Nanobody variants against a thioredoxin-dependent peroxiredoxin

The target is a thioredoxin-dependent peroxiredoxin from Bacteroidota: MNTLKKGDKAPDFKVNDQDGNSINSEDYKGKKWIVFFYPKASTPGCTAEACNLRDNYEELQKQGYELVGVSADSEKRQKNFKEKYKLPFPLLADENKEVINAFGVWGPKKFMGREFDGIHRTTFVIDETGTIVRVIDKVKTKDHAAQILD

The starting nanobody, numbered sequentially along its chain, is: EVQLVESGGGLVQPGGSLRLSCAASGFEFDDINMGWFRQAPGQEREFVALILAYTGSTDYSDSARGRFTISRDNAKNTVYLQMNSLKPEDTGVYFCAAQDADVVGTSDKYIYWGQGTQVTVSS

Computed backbone of the complex, before any changes:
């Protein structure tokens, strides 16, 4: 698994959000932004993470951040998730795992001596030049905004 | 505070069936990978079956495949093992196991185990 690291350039992508609107990574040039990857929409851990970011959204925006969530869920699932929890940021429906693979967060997990692939919960902080300045791979779902603002 | 409680074990004749249950508490069950191991006296603990959080994907040992079915009911925080066509070599203590699906790598440090339920297959 080749997860992107501090100093790497954020990859280009173009993928639909929860409403079918095309989200182009180029639209973030000149802006600070946060891409957070989660395993499955509407599950407890993902909900805790997204709601924590929602509850701190004003402060994150005050610091100049745009937020984008990403998982392999369908547009319908992302839309249901966003609406149910009133999430104020777009959720990308990366069903083909193009963004997920480009950031290198799809990889091996192990349980009971058996190996399988999955999304590793990871957050990237990206500066105005498109450079990754921080990678958070040990996400505290109930305190994630604090990790970003630290 | 995490508890895994197995039930449904017992004595059964060869060719018979049993359904094991494992009730879980103290964590967010939907985010938890679940599985079953078994151990016969004097032997190492042996993998039987697993079911993943999120996808619900399953895997089985060669000895279990085709005879056993693992399933989960997230509303009841419970995982099941349906065991059909039981053989004397299936005899042992069956342990429920749980691990948070967000754990990376191979660390056994965060695997929770139940106390086990006895399955005896004998005439």
């Amino acid at each position: 698994m080749n997860t992107l690291k501090k100093g790497d350039k954020a990859p280009d992508f173009k993928v639909n959000d929860q409403d079918g609107n095309s989200i182009n990574s180029e639209d973030y040039k000149g802006k600070k932004w946060i891409v957070f990857f989660y395993p499955k929409a509407s599950t407890p851990g993902c909900t805790a993470e997204a709601c924590n970011l929602r509850d701190n959204y004003e402060e994150l925006q005050k610091q100049g951040y745009e937020l984008v969530g990403v998982s392999a869920d369908s547009e319908k699932r992302q839309k249901n998730f966003k609406e149910k929890y009133k999430l104020p940021f777009p959720l990308l429906a990366d069903e083909n795992k193009e963004v997920i693979n480009a950031f290198g967060v799809w990889g091996p997990k192990k349980f009971m001596g058996r190996e399988f692939d999955g999304i590793h919960r990871t957050t990237f902080v990206i500066d105005e030049t498109g450079t990754i300045v921080r990678v958070i791979d040990k996400v505290k779902t109930k305190d994630h905004a604090a990790q970003i603002l630290d | 505070e995490v508890q895994l409680v197995e039930s449904g074990g017992g004595l059964v004749q060869p060719g018979g069936s049993l359904r094991l249950s494992c009730a879980a508490s103290g964590f967010e069950f939907d985010d938890i990978n679940m599985g079953w191991f078994r151990q016969a006296p004097g032997q190492e603990r042996e993998f039987v079956a697993l079911i993943l959080a999120y996808t619900g994907s399953t895997d089985y040992s060669d000895s279990a495949r085709g005879r056993f079915t693992i399933s989960r009911d997230n509303a009841k925080n419970t995982v099941y093992l349906q065991m059909n066509s039981l053989k004397p070599e299936d005899t042992g203590v069956y342990f429920c196991a749980a691990q948070d699906a967000d754990v990376v790598g191979t660390s056994d440090k965060y695997i929770y185990w139940g106390q086990g339920t006895q399955v005896t297959v004998s005439s």

All structures and outcomes here come from computation, and none has been measured in an experiment.

The first variant puts tryptophan in place of the binder's Tyr54, a CDR2 residue that rests against target Pro39, Lys40 and Thr43. The mutation is predicted to impair binding, so the starting design remains the template. No reliable pose emerges, leaving the new contacts unknown, but the larger indole may fit poorly against this loop.

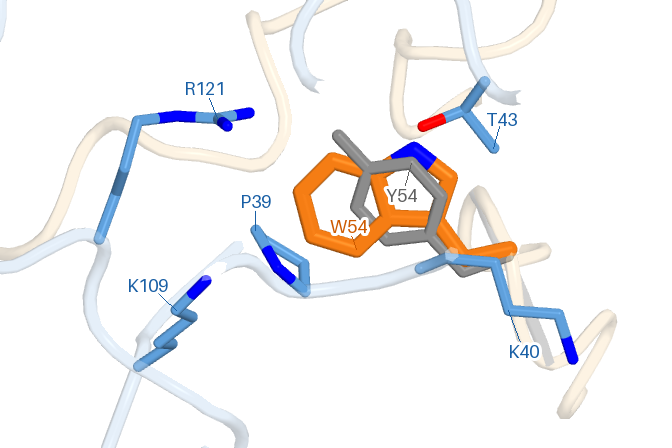
Tryptophan in place of Tyr54 is overlaid on the template's pose near target Pro39, Lys40 and Thr43, with the old side chain gray, the new one orange and target residues blue. Each close-up shows one of several predicted models, with close polar atoms joined by dashes; a bond that most other predictions lack is treated as absent in the text.

Next come tyrosine in place of Asp31 and tryptophan in place of Asp102. In CDR1, Asp31 touches target Pro44 and hydrogen-bonds to the Gly45 backbone, while in CDR3, Asp102 forms a salt bridge with target Arg121. Together they are predicted to impair binding severely, and the complex is uncertain. Trading two small, charged partners for bulky rings probably costs polar contacts, though the two effects cannot be separated.

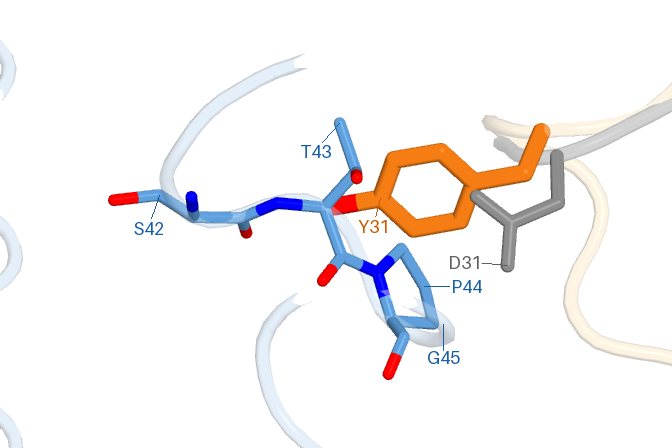
Tyrosine in place of Asp31 is overlaid on the template's pose beside target Pro44 and Gly45.

Phenylalanine in place of Asn33 is paired with tyrosine in place of Asp59. Asn33 in CDR1 lies against target Phe111, and Asp59 in CDR2 makes a salt bridge with target Arg114. This pair is predicted to impair binding. The nanobody cannot be placed with confidence, but losing the charge opposite Arg114 is a plausible contributor.

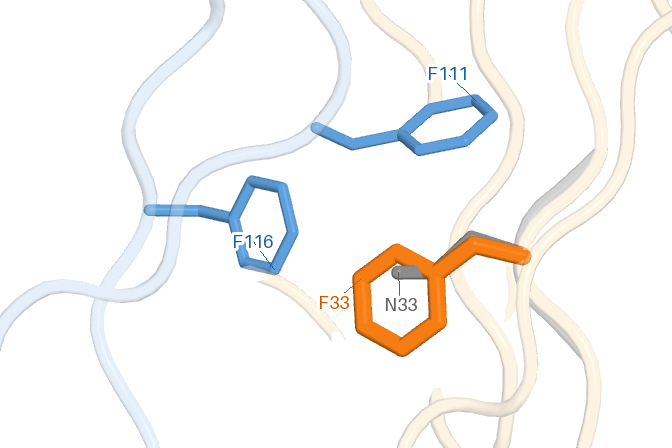
Phenylalanine in place of Asn33 is shown with target Phe111 and Phe116.

Valine in place of Met34 changes a CDR1 residue that only grazes target Phe111. The prediction is impaired binding, with no dependable pose. So marginal a contact does not explain the loss.

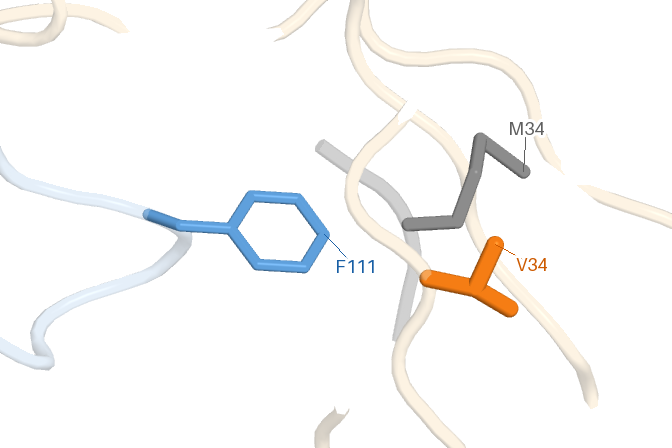
Valine in place of Met34 is shown with target Phe111.

Another variant has glutamate in place of Asn33, the neighbor of target Phe111. It is predicted to impair binding. Its geometry is unresolved, although a longer, charged side chain may be costly to bury beside an aromatic ring.

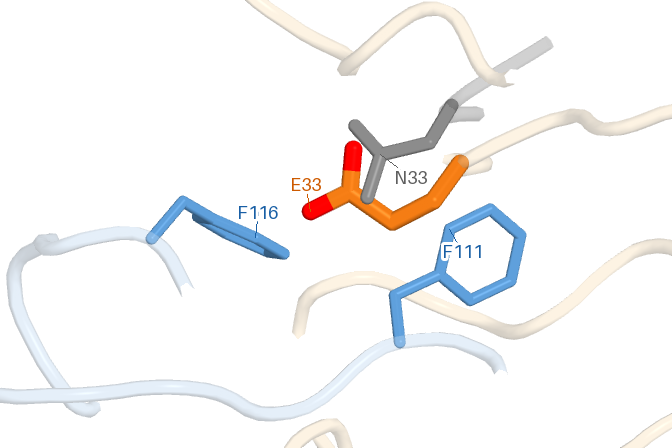
Glutamate in place of Asn33 appears alongside target Phe111 and Phe116.

Four mutations come together: glutamate in place of Asp30, serine in place of Asp59, arginine in place of Asp102 and tyrosine in place of Gly105. Asp30 touches target Pro44, Asp59 and Asp102 pair with target Arg114 and Arg121, and Gly105 brushes target Lys110. The set is predicted to impair binding greatly and yields no trustworthy complex. A likely cause is that both salt bridges lose their acid, with a positive charge introduced near Arg121.

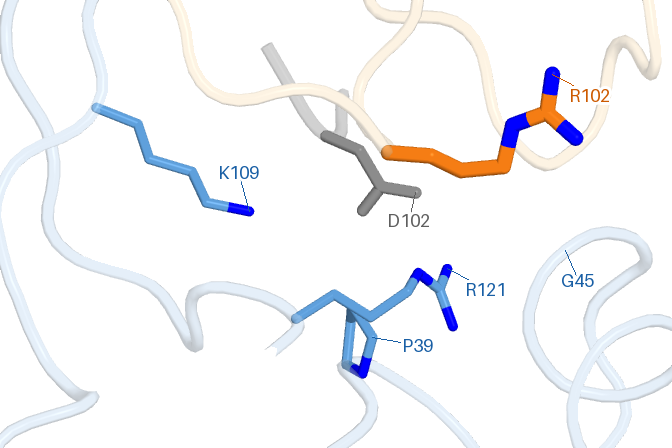
Arginine in place of Asp102 is superimposed on the template's pose near target Lys109 and Arg121.

Leucine in place of Val104 lengthens a CDR3 side chain that sits against target His120. Predicted binding is essentially unchanged, and the template keeps valine. Leucine still meets His120 and also reaches target Asp137, while binder Asp59 gains packing against target Arg114. These additions apparently bring little net benefit.

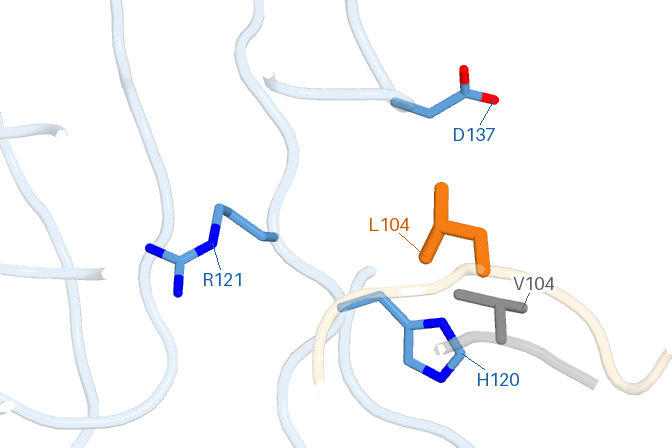
Leucine in place of Val104 is shown with target His120, Arg121 and Asp137.

The next variant carries phenylalanine in place of Met34, alanine in place of Val103, aspartate in place of Thr106 and glutamate in place of the binder's Lys109. Met34 grazes target Phe111, Thr106 leans on target Lys110, and the other two have no lasting target contact. This combination is predicted to impair binding. Its pose is uncertain, and the contacts single out no cause.

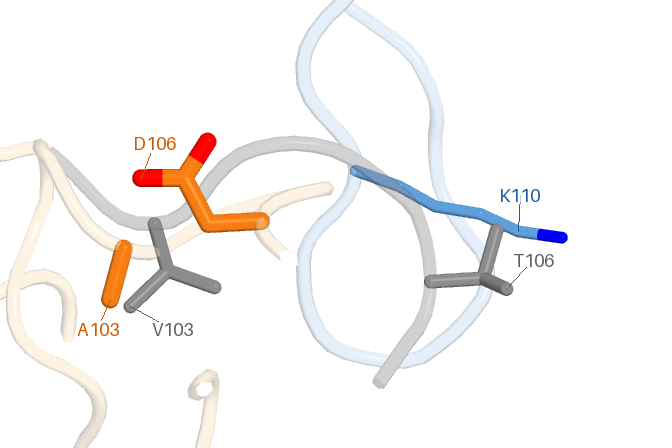
Aspartate in place of Thr106 and alanine in place of Val103 are overlaid on the template's pose with target Lys110.

Glutamine in place of Ala101 alters a CDR3 residue that has a backbone hydrogen bond with target Lys109. On its own, it is predicted to impair binding sharply. No convincing arrangement is found, but the loop may need a small side chain here to approach the target closely.

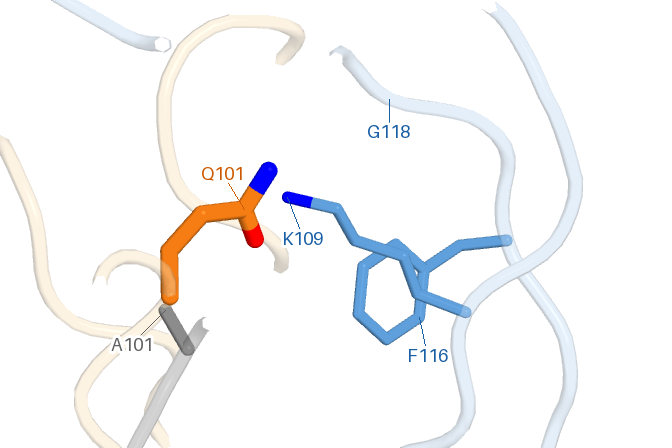
Glutamine in place of Ala101 is shown with target Lys109, Phe116 and Gly118.

Asparagine in place of Asp31 accompanies phenylalanine in place of Tyr54. Asp31 contacts target Pro44 and the Gly45 backbone, and Tyr54 covers target Pro39, Lys40 and Thr43. Although conservative, the mutations are predicted to impair binding, and they leave the pose in doubt. The aspartate's charge, the tyrosine's hydroxyl or both may matter.

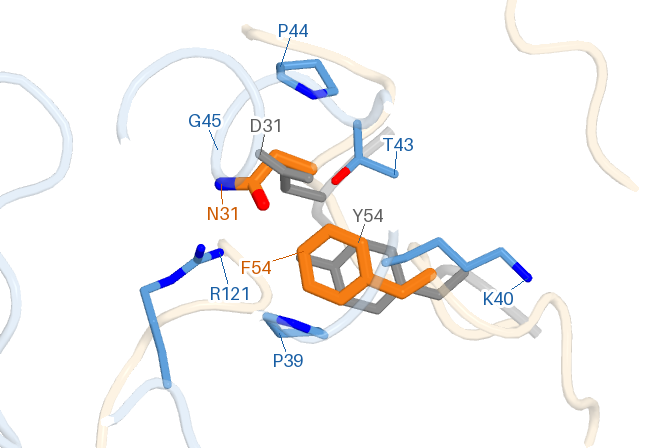
Phenylalanine in place of Tyr54 and asparagine in place of Asp31 appear with target Pro39, Lys40, Thr43, Pro44 and Gly45.

Tyrosine in place of Leu52 is combined with proline in place of Ala98. Leu52 in CDR2 rests on target Phe116, whereas Ala98 in CDR3 scarcely reaches target Phe111. Binding is predicted to be heavily impaired, with no settled pose. Tyrosine could crowd Phe116, or proline could distort the base of CDR3.

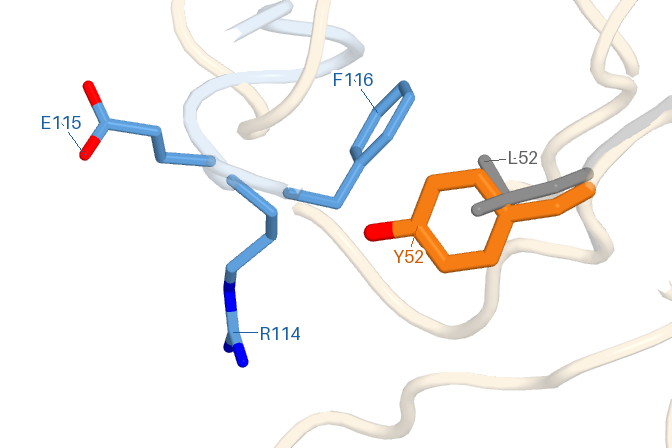
Tyrosine in place of Leu52 is superimposed on the template's pose beside target Arg114, Glu115 and Phe116.

Arginine in place of Tyr54 revisits the contact with target Pro39, Lys40 and Thr43. It is predicted to impair binding strongly, and its contacts cannot be assigned. Taken with the tryptophan and phenylalanine variants, this suggests a site suited to tyrosine's shape and polarity. A positive charge near target Lys40 and Arg121 may add a further penalty.

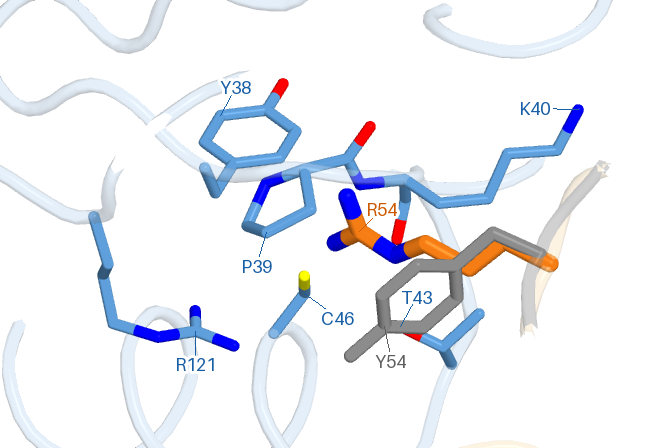
Arginine in place of Tyr54 is overlaid on the template's pose among target Pro39, Lys40, Thr43 and Arg121.

Valine in place of Glu28 changes a CDR1 contact with target Pro44. The mutation is predicted to impair binding. There is no secure pose to inspect, but the position may prefer an acid or tolerate a branched, nonpolar residue poorly.

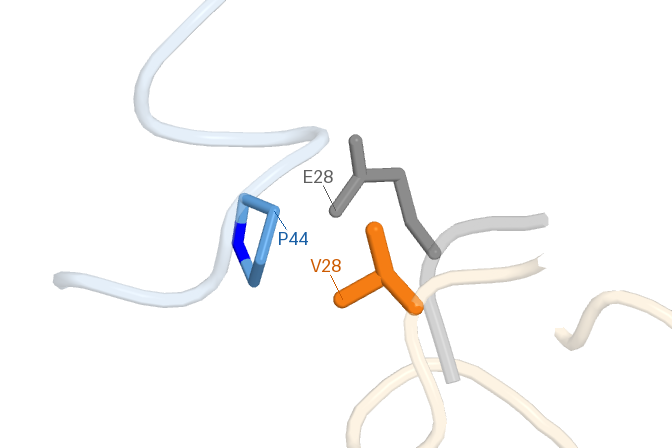
Valine in place of Glu28 is shown with target Pro44.

Another variant combines glutamate in place of Asp30, valine in place of Met34, arginine in place of Gln99 and aspartate in place of Thr106. On the target, Asp30 touches Pro44, Met34 grazes Phe111, Gln99 lies against Phe111 and Thr106 meets Lys110. The set is predicted to improve binding greatly, and all four mutations enter the template.

Each new residue keeps its predecessor's contact. Arg99 also hydrogen-bonds to the backbone of target Lys110, and Asp106 to that of target Gly113. These bonds plausibly fasten CDR3 along this stretch of the target, but no single mutation can take the credit. Val34 alone is predicted to impair binding, and Glu30 and Asp106 each occur in an unfavorable combination above, so their value may depend on context.

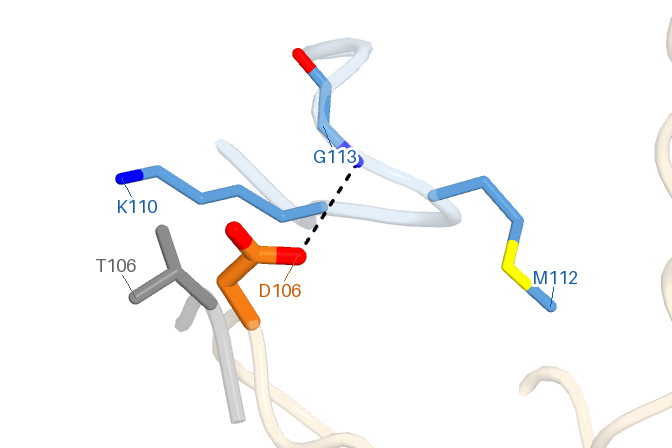
Aspartate in place of Thr106 is shown with target Lys110, Met112 and Gly113.

On this template, phenylalanine in place of the binder's Ile111 changes a CDR3 residue touching target Met112. It is predicted to improve binding and is carried forward. The new ring contacts both Met112 and the target's own Phe111. Binder Leu50 also gains contact with target Met112, and binder Asp106 with target Phe111. The broader side chain probably fills out a hydrophobic cluster around these two target residues.

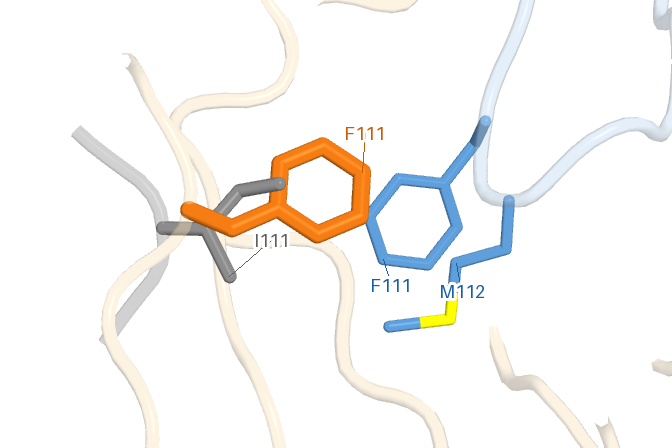
Phenylalanine in place of binder Ile111 appears with target Phe111 and Met112.

Next are serine in place of Gly35, asparagine in place of Asp59, phenylalanine in place of Arg99 and glycine in place of Asp106. Gly35 lightly touches target Phe111 and Met112, and Asp59 lies against target Arg114 in a salt bridge. Arg99 contacts target Phe111 and bonds to the Lys110 backbone. Asp106 runs along target Lys110 to Met112 and bonds to the backbones of Met112 and Gly113.

The variant is predicted to impair binding severely and is dropped. Its pose is unreliable, but removing a salt bridge along with the side chains that grip the target backbone could account for the loss.

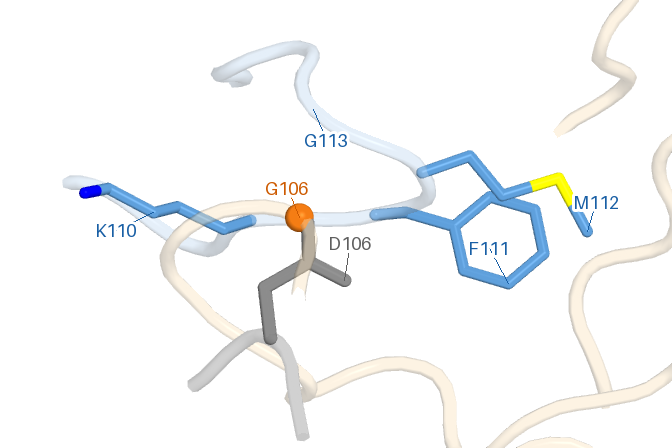
Glycine in place of Asp106 is overlaid on the template's pose beside target Lys110, Phe111, Met112 and Gly113.

Aspartate in place of Glu28 shortens an acid next to target Pro44. Predicted binding stays about level, so the template retains glutamate. Aspartate preserves the Pro44 contact, and comparison with valine suggests that charge or polarity counts for more here than length.

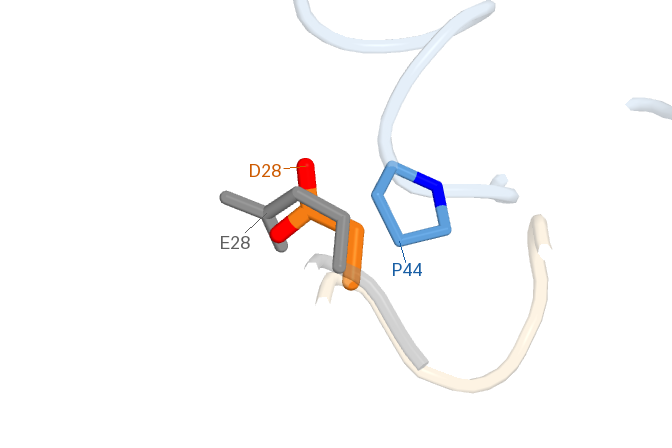
Aspartate in place of Glu28 is shown with target Pro44.

Arginine in place of Ser57 in CDR2 comes with aspartate in place of Tyr110 in CDR3. Neither original residue has a steady target contact. The pair is predicted to improve binding, and both join the template. Arg57 now lies against target Phe116, while binder Asp110 makes no consistent contact. Arginine's flat, charged tip may interact favorably with the aromatic ring, although an indirect contribution from Asp110 cannot be excluded.

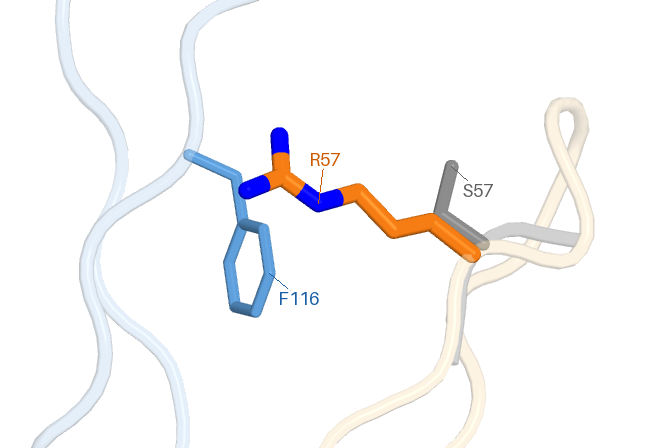
Arginine in place of Ser57 is shown with target Phe116.

This last template is the best design overall and is predicted to bind far better than the starting nanobody. It carries Glu30, Val34, Arg57, Arg99, Asp106, Asp110 and Phe111, and its modelled interface is confident.

Its sequence is: EVQLVESGGGLVQPGGSLRLSCAASGFEFEDINVGWFRQAPGQEREFVALILAYTGRTDYSDSARGRFTISRDNAKNTVYLQMNSLKPEDTGVYFCAARDADVVGDSDKDFYWGQGTQVTVSS

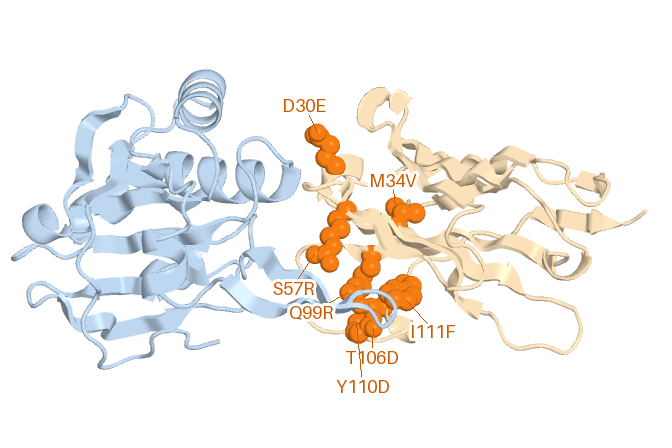
The whole final complex is shown with the target pale blue, the binder pale orange and the side chains that differ from the start as orange spheres.

The predictions favor a binder that surrounds target Phe111, Met112 and Phe116 with nonpolar surface. Binder Phe37, Phe47, Leu50, Leu52 and Phe111 supply it, with Asn33 beside target Phe111 and Arg57 against target Phe116. The aromatic ring at binder position 111 is the only gain isolated by a single mutation. Alongside this cluster, the predictions favor side chains that hydrogen-bond to the target backbone between Lys110 and Gly113, as Arg99 and Asp106 do, though their benefit appears only in combination.

They also favor acids at binder positions 59 and 102, opposite target Arg114 and Arg121, acids at 28, 30 and 31 around target Pro44, and tyrosine at 54. Leucine is tolerated at 104, as is aspartate at 28. On the evidence of single mutations, the choices to avoid are tryptophan or arginine at 54, glutamine at 101, glutamate at 33, valine at 28, and valine at 34 on its own. Less directly, the combined variants argue against bulky rings at 31 and 102, tyrosine at 52 with proline at 98, and giving up either salt bridge.